Designing a minibinder against a Sphingobacteriaceae HD domain-containing protein

Target sequence: MHFHNLSHTQYVVNAVTEIGFKCKISDLEMVIVQTAAWFHDTGYCYAYLGHEDNSIGIAATFLKQVDAAASFTNDILACIEATKMPQAPQTLLQQIMCDADMFHLADDDYPAYAERLRSEWDLVLNQRYTDEQWGKTNLNMLIQHKYFTDFGKTELQEHKLANIDMLLR

Starting binder: MSKEEAKELEKKLFEKMEEFTEEELEELKNIAADFLEDLKENKKRMEEKGEDFDEEAVEYLIEFLKRLVKKIKEIIERR

Backbone model:
Amino acid sequence: MHFHNLSHTQYVVNAVTEIGFKCKISDLEMVIVQTAAWFHDTGYCYAYLGHEDNSIGIAATFLKQVDAAASFTNDILACIEATKMPQAPQTLLQQIMCDADMFHLADDDYPAYAERLRSEWDLVLNQRYTDEQWGKTNLNMLIQHKYFTDFGKTELQEHKLANIDMLLR
Amino acid sequence: MSKEEAKELEKKLFEKMEEFTEEELEELKNIAADFLEDLKENKKRMEEKGEDFDEEAVEYLIEFLKRLVKKIKEIIERR
Repeated sequence: MHFHNLSHTQYVVNAVTEIGFKCKISDLEMVIVQTAAWFHDTGYCYAYLGHEDNSIGIAATFLKQVDAAASFTNDILACIEATKMPQAPQTLLQQIMCDADMFHLADDDYPAYAERLRSEWDLVLNQRYTDEQWGKTNLNMLIQHKYFTDFGKTELQEHKLANIDMLLR
Repeated sequence: MSKEEAKELEKKLFEKMEEFTEEELEELKNIAADFLEDLKENKKRMEEKGEDFDEEAVEYLIEFLKRLVKKIKEIIERR
């Protein structure tokens, strides 16, 4: 997978760490959201569409074997669930996970991430775009997306707007 | 989910890793090692603060990541 690969997993784990720190979450909350980020793409091993449900199943298999209160496991699974499109996170941790999953929209290197996603869709979904069609699809994805955390709404949004401006030139 | 189901899933994931390139295995090893260190540090901080947390689940994740790193090293050495 050109976009959803091991580098993307590390990227998202690093992103939840940064956003979580800026949101001043507890050490337990950090473990929860980092674990969610680590598992969130594992479902791509089974199917590209619906991967979040596969990731939830994998995480549940590993975590529920532990004889402990289910709240830790359930919080992790809820963070993965929240990344399904359209994103509608209910808690701060879910918001952190969602913003981290879309962190690349605010990255200075966004065009490279966009091209990797385009290549993946061509290869995996047989969805081929002209440059013009991709430009419109890419721009629409950026415009429709909204960050949820205070850090996302301020810092990440500012950088995302710079990327939108660059695409409009 | 039972302990037997978790062991079978782990076995399948480790078998899948045999298909990874050496570059992919190195990358996964680095990712797992970084997460392992973060978990250890967070566990230590929670213990020092006397915080109530799911110790069994956190320890399981730590041990799983150790097994994952060890397995990756074994695969690389065989190649």

All structures and effects on binding described here are computed predictions, not measurements.

Trial 1. Problem: Binder F20 sits in a loop and has no consistent contact with the target. What does F20W do? Solution: Predicted affinity holds level, and the starting design remains the current lead. The larger ring only grazes target L6, probably too little contact to matter.

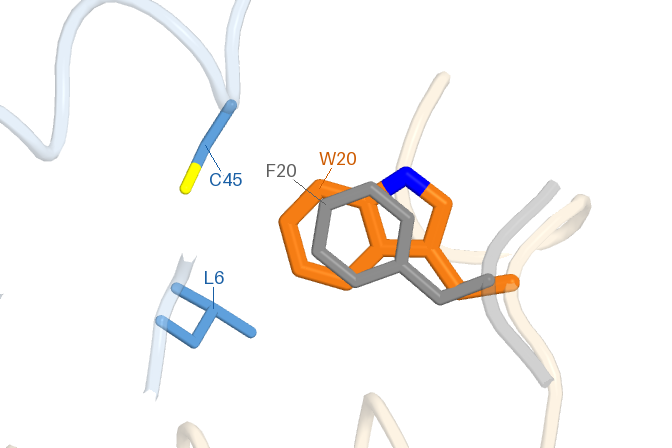
F20W with target L6 and C45, showing the old side chain in gray, the new one in orange and target residues in blue. The close-ups each come from a single predicted structure, whose polar contacts are dashed; some don't hold up in repeat predictions, and the text doesn't count them.

Trial 2. Problem: Binder loop residue D52 brushes target L28. What happens with D52E? Solution: The prediction is essentially unchanged, so D52 stays. The longer acid still only skims target L28, and a hydrogen bond that appears between binder N42 and target Q34 brings no evident benefit.

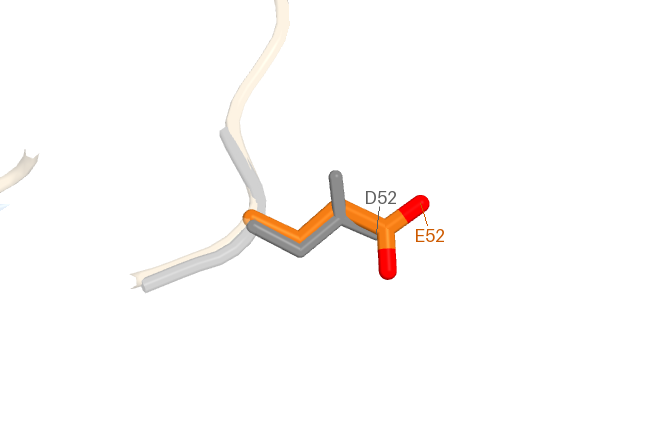
D52E, with no target residue near enough to draw.

Trial 3. Problem: E27, in the binder's second helix, lies against target L6 and S7 and hydrogen-bonds to the side chain and backbone of S7. How does E27L fare? Solution: Predicted affinity falls, and the mutation is dropped. Leucine keeps the same neighbors, but its side chain cannot hydrogen-bond, which likely explains the loss.

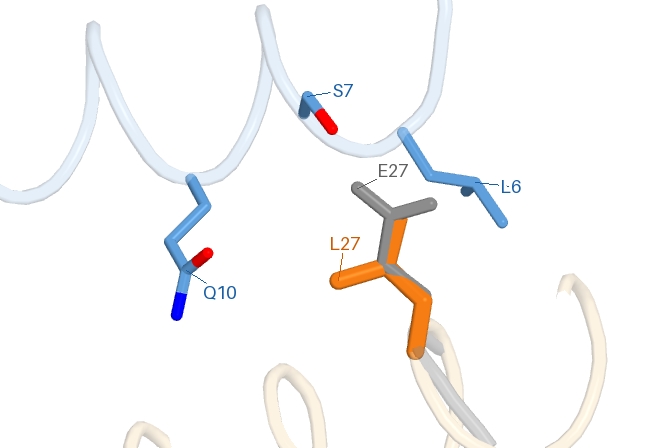
E27L with target L6, S7 and Q10.

Trial 4. Problem: L68, in the binder's third helix, rests on target W38. What follows from L68K? Solution: The result is a large predicted loss, and L68 stays. The variant cannot be placed reliably on the target, so its contacts are unknown. A charged side chain is plausibly a poor replacement in a hydrophobic spot.

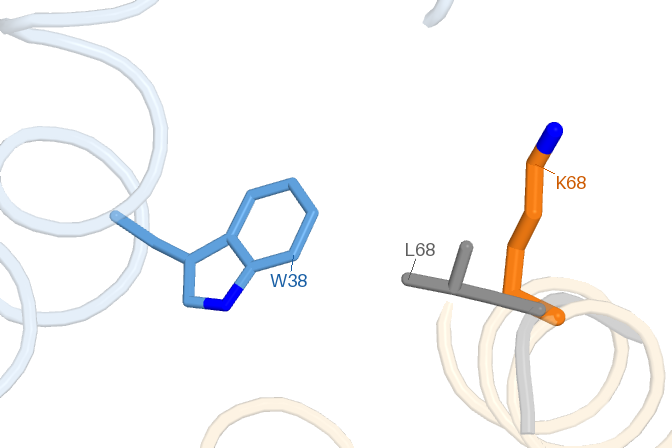
L68K, overlaid on the earlier design's pose, with target W38.

Trial 5. Problem: K12, in the binder's first helix, makes no lasting contact with the target. What does reversing its charge with K12E do? Solution: Predicted affinity rises, and this variant becomes the current lead. E12 lies against target Y46 and hydrogen-bonds to it, while binder V58 now meets target F72. A carboxylate is a good acceptor for a tyrosine hydroxyl, which may account for the gain.

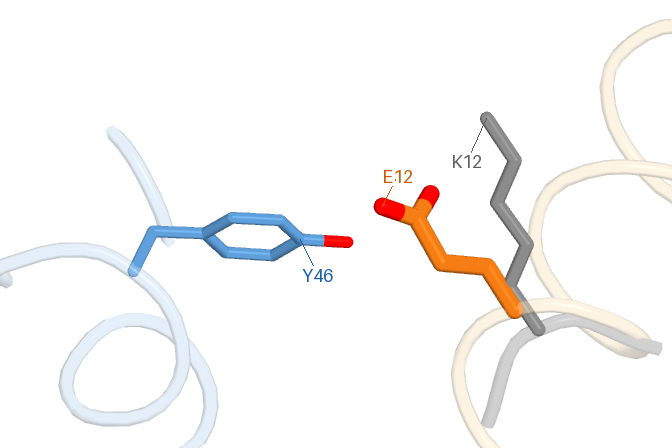
K12E with target Y46.

Trial 6. Problem: M46, in the binder's second helix, touches target D27 and L28. What is the effect of M46L? Solution: Predicted affinity falls sharply, so methionine is retained. Leucine touches the same residues, but binder A6 loses target T61 and binder L61 loses target T35. The shorter, branched side chain may shift how the binder sits, though the local contacts do not explain so large a drop.

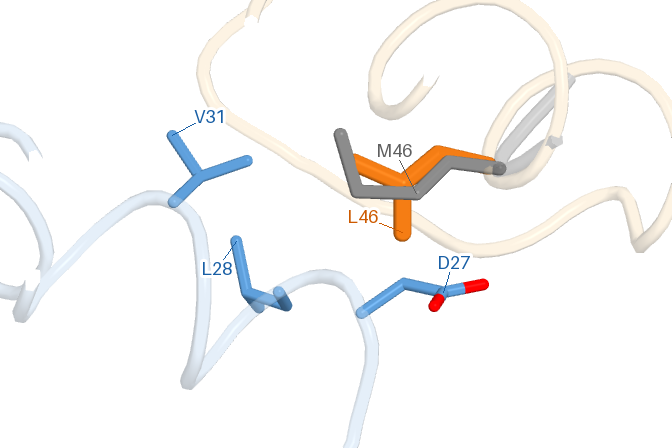
M46L with target D27, L28 and V31.

Trial 7. Problem: L13, in the binder's first helix, leans on target F62. How does L13M compare? Solution: It brings a large predicted gain and joins K12E in the current lead. M13 reaches target Y46 as well as F62, suggesting that a longer, flexible chain fits these rings better. Binder D38 also gains a hydrogen bond to target Q34, although binder E12 loses its bond to target Y46, and binder E27 its bond to the target S7 backbone.

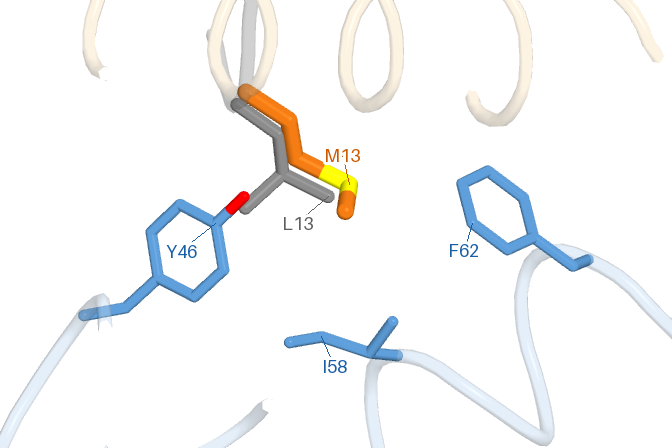
L13M with target Y46, I58 and F62.

Trial 8. Problem: S2, at the start of the binder's first helix, lightly touches target Q65. What comes of S2P? Solution: There is no clear predicted gain or loss, and serine stays. Proline sits more fully against target Q65, but binder M1 loses contact with target T61 and K64, so the changes may offset each other.

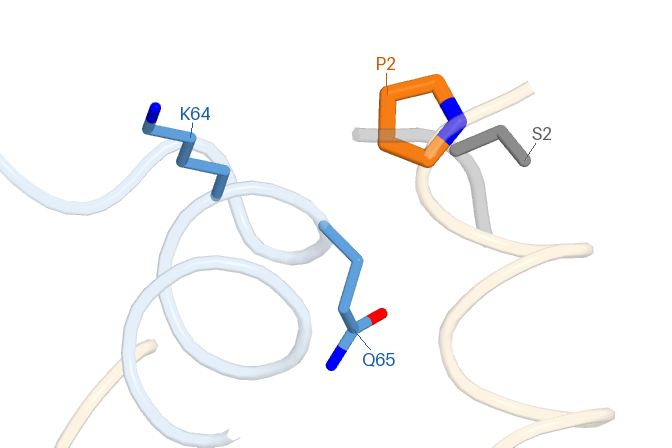
S2P with target K64 and Q65.

Trial 9. Problem: I31, in the binder's second helix, nestles among target L6, T9, Q10 and W38. What does swapping in its isomer, I31L, do? Solution: Predicted affinity falls, and the current lead keeps I31. Leucine holds the other contacts but misses target L6, and binder M13 parts from target Y46. Side-chain shape seems to matter here, beyond hydrophobicity alone.

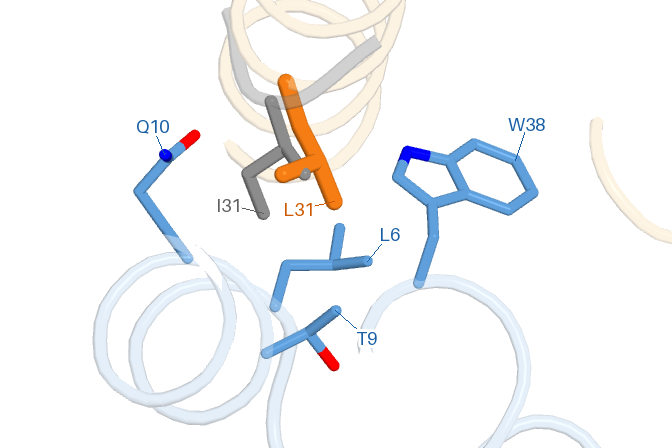
I31L with target L6, T9, Q10 and W38.

Trial 10. Problem: N42, in the binder's second helix, contacts target V31 and hydrogen-bonds to target Q34. What happens with N42Q? Solution: A large predicted loss rules the mutation out. Glutamine touches target M30 and V31, but neither it nor binder D38 bonds to target Q34. The extra methylene probably carries the amide past its partner.

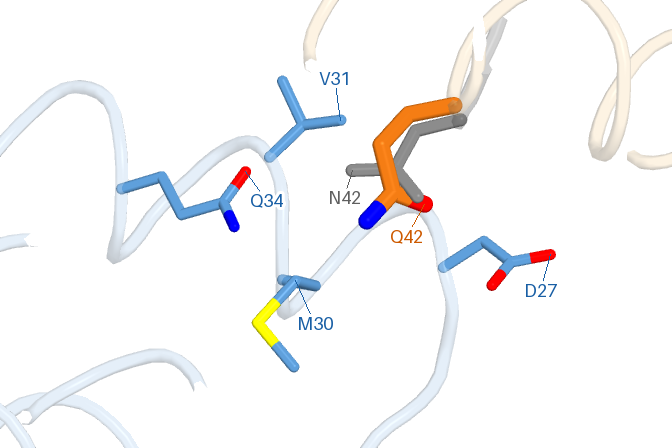
N42Q with target D27, M30, V31 and Q34.

Trial 11. Problem: E10, in the binder's first helix, lies along target F62. Where does E10K lead? Solution: Predicted affinity falls steeply, and E10 stays. Lysine leaves target F62 and merely grazes Q65. Binder A6 and L9 also lose target F62, and binder M13 loses target Y46, suggesting that the charge reversal unsettles this helix's fit.

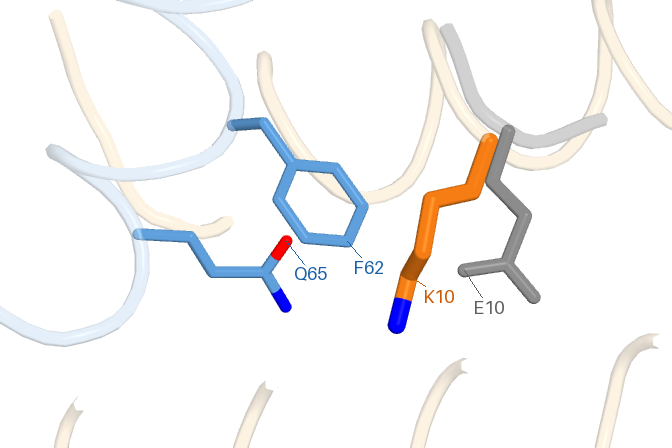
E10K with target F62 and Q65.

Trial 12. Problem: A32, in the binder's second helix, sits against target W38. What does A32T do? Solution: It gives a predicted gain and is carried into the current lead. Threonine keeps the contact and adds a hydrogen bond to target W38, presumably through the indole NH, which likely underlies the gain. Binder F64 now meets that ring too, while binder L28 leaves it.

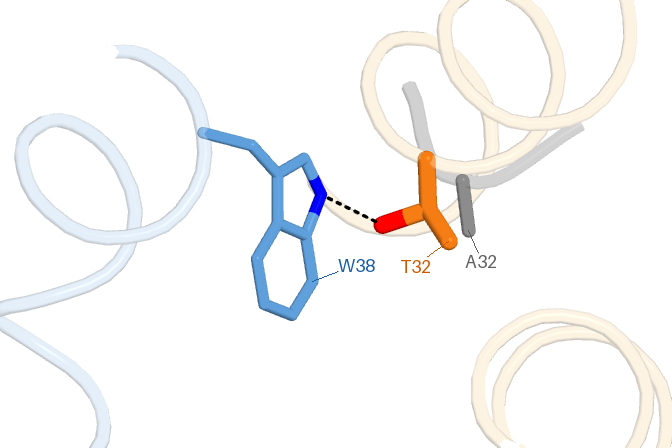
A32T with target W38.

Trial 13. Problem: Binder S2 still only skims target Q65. How does S2K fare? Solution: Predicted affinity stays about the same, and the current lead stands. Lysine makes fuller contact with target Q65, as proline does, so closer contact from this position appears to be worth little.

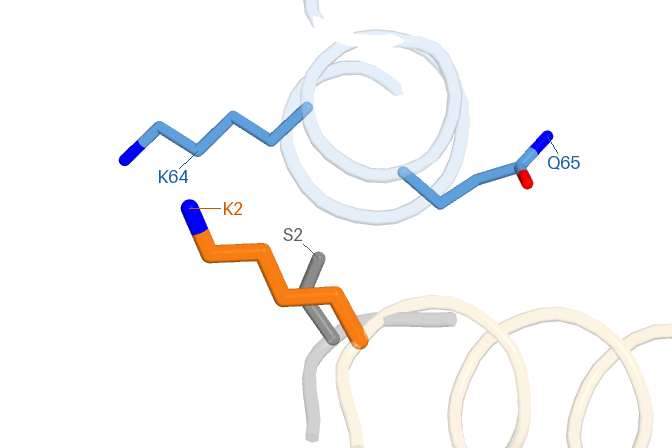
S2K with target K64 and Q65.

Trial 14. Problem: K3, in the binder's first helix, has a glancing contact with target Q65. What results from K3M? Solution: The prediction hardly moves, so K3 remains. Methionine touches target Q65 just as lightly, probably because the position lies at the fringe of the interface.

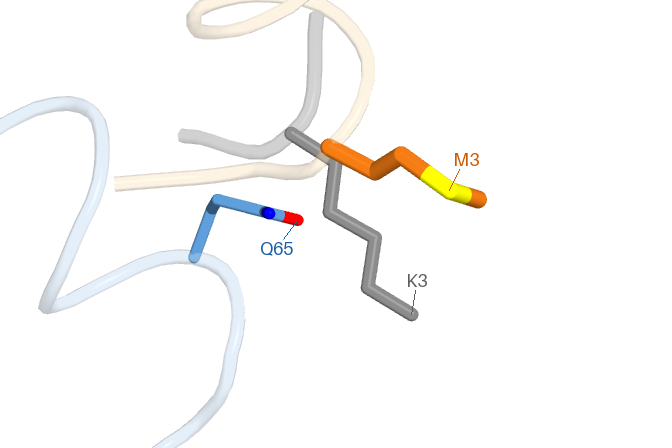
K3M with target Q65.

Trial 15. Problem: L28, in the binder's second helix, just reaches target T42. What is the effect of L28I? Solution: Predicted affinity is much the same, and the mutation is not kept. Isoleucine settles against target C45 instead, apparently an even trade.

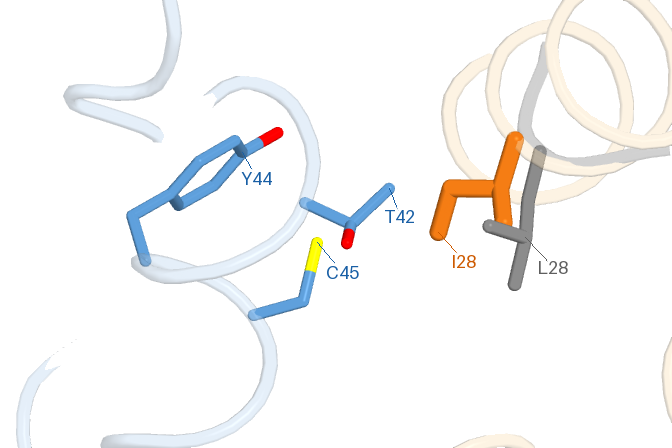
L28I with target T42, Y44 and C45.

The best design overall carries K12E, L13M and A32T, with a large predicted gain over the start and a confidently modelled interface.

Final binder: MSKEEAKELEKEMFEKMEEFTEEELEELKNITADFLEDLKENKKRMEEKGEDFDEEAVEYLIEFLKRLVKKIKEIIERR

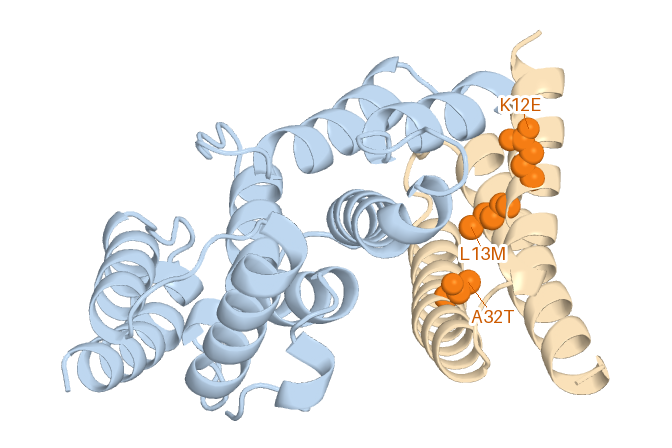
The final complex, with the target in pale blue, the binder in pale orange and the side chains changed by K12E, L13M and A32T as orange spheres.

The predictions favor a binder that covers the target's aromatic residues with well-fitted, mostly hydrophobic side chains. Binder F35, F64, L65 and L68 gather around target W38, where T32 adds a small hydrogen-bonding group. Binder A6, L9, E10, Y60 and F64 cover target F62, and the flexible M13 reaches target Y46. Glutamate is favored over lysine at binder position 12, although its hydrogen bond does not persist in the final model.

Shape and reach matter around these patches. The predictions prefer binder E27 and I31, which both meet target Y11 in the final model. They also prefer the binder's short amide N42 by target V31 and its unbranched M46 by target D27 and L28. Nearby, binder D38 hydrogen-bonds to target Q34, and binder R45 and K49 form salt bridges with target D27, though no trial mutates them.

On the binder, the predictions argue against lysine at 10 or 68, leucine at 27, and the seemingly mild swaps I31L, N42Q and M46L. The mutations tried at its peripheral positions 2, 3, 20, 28 and 52 make little predicted difference.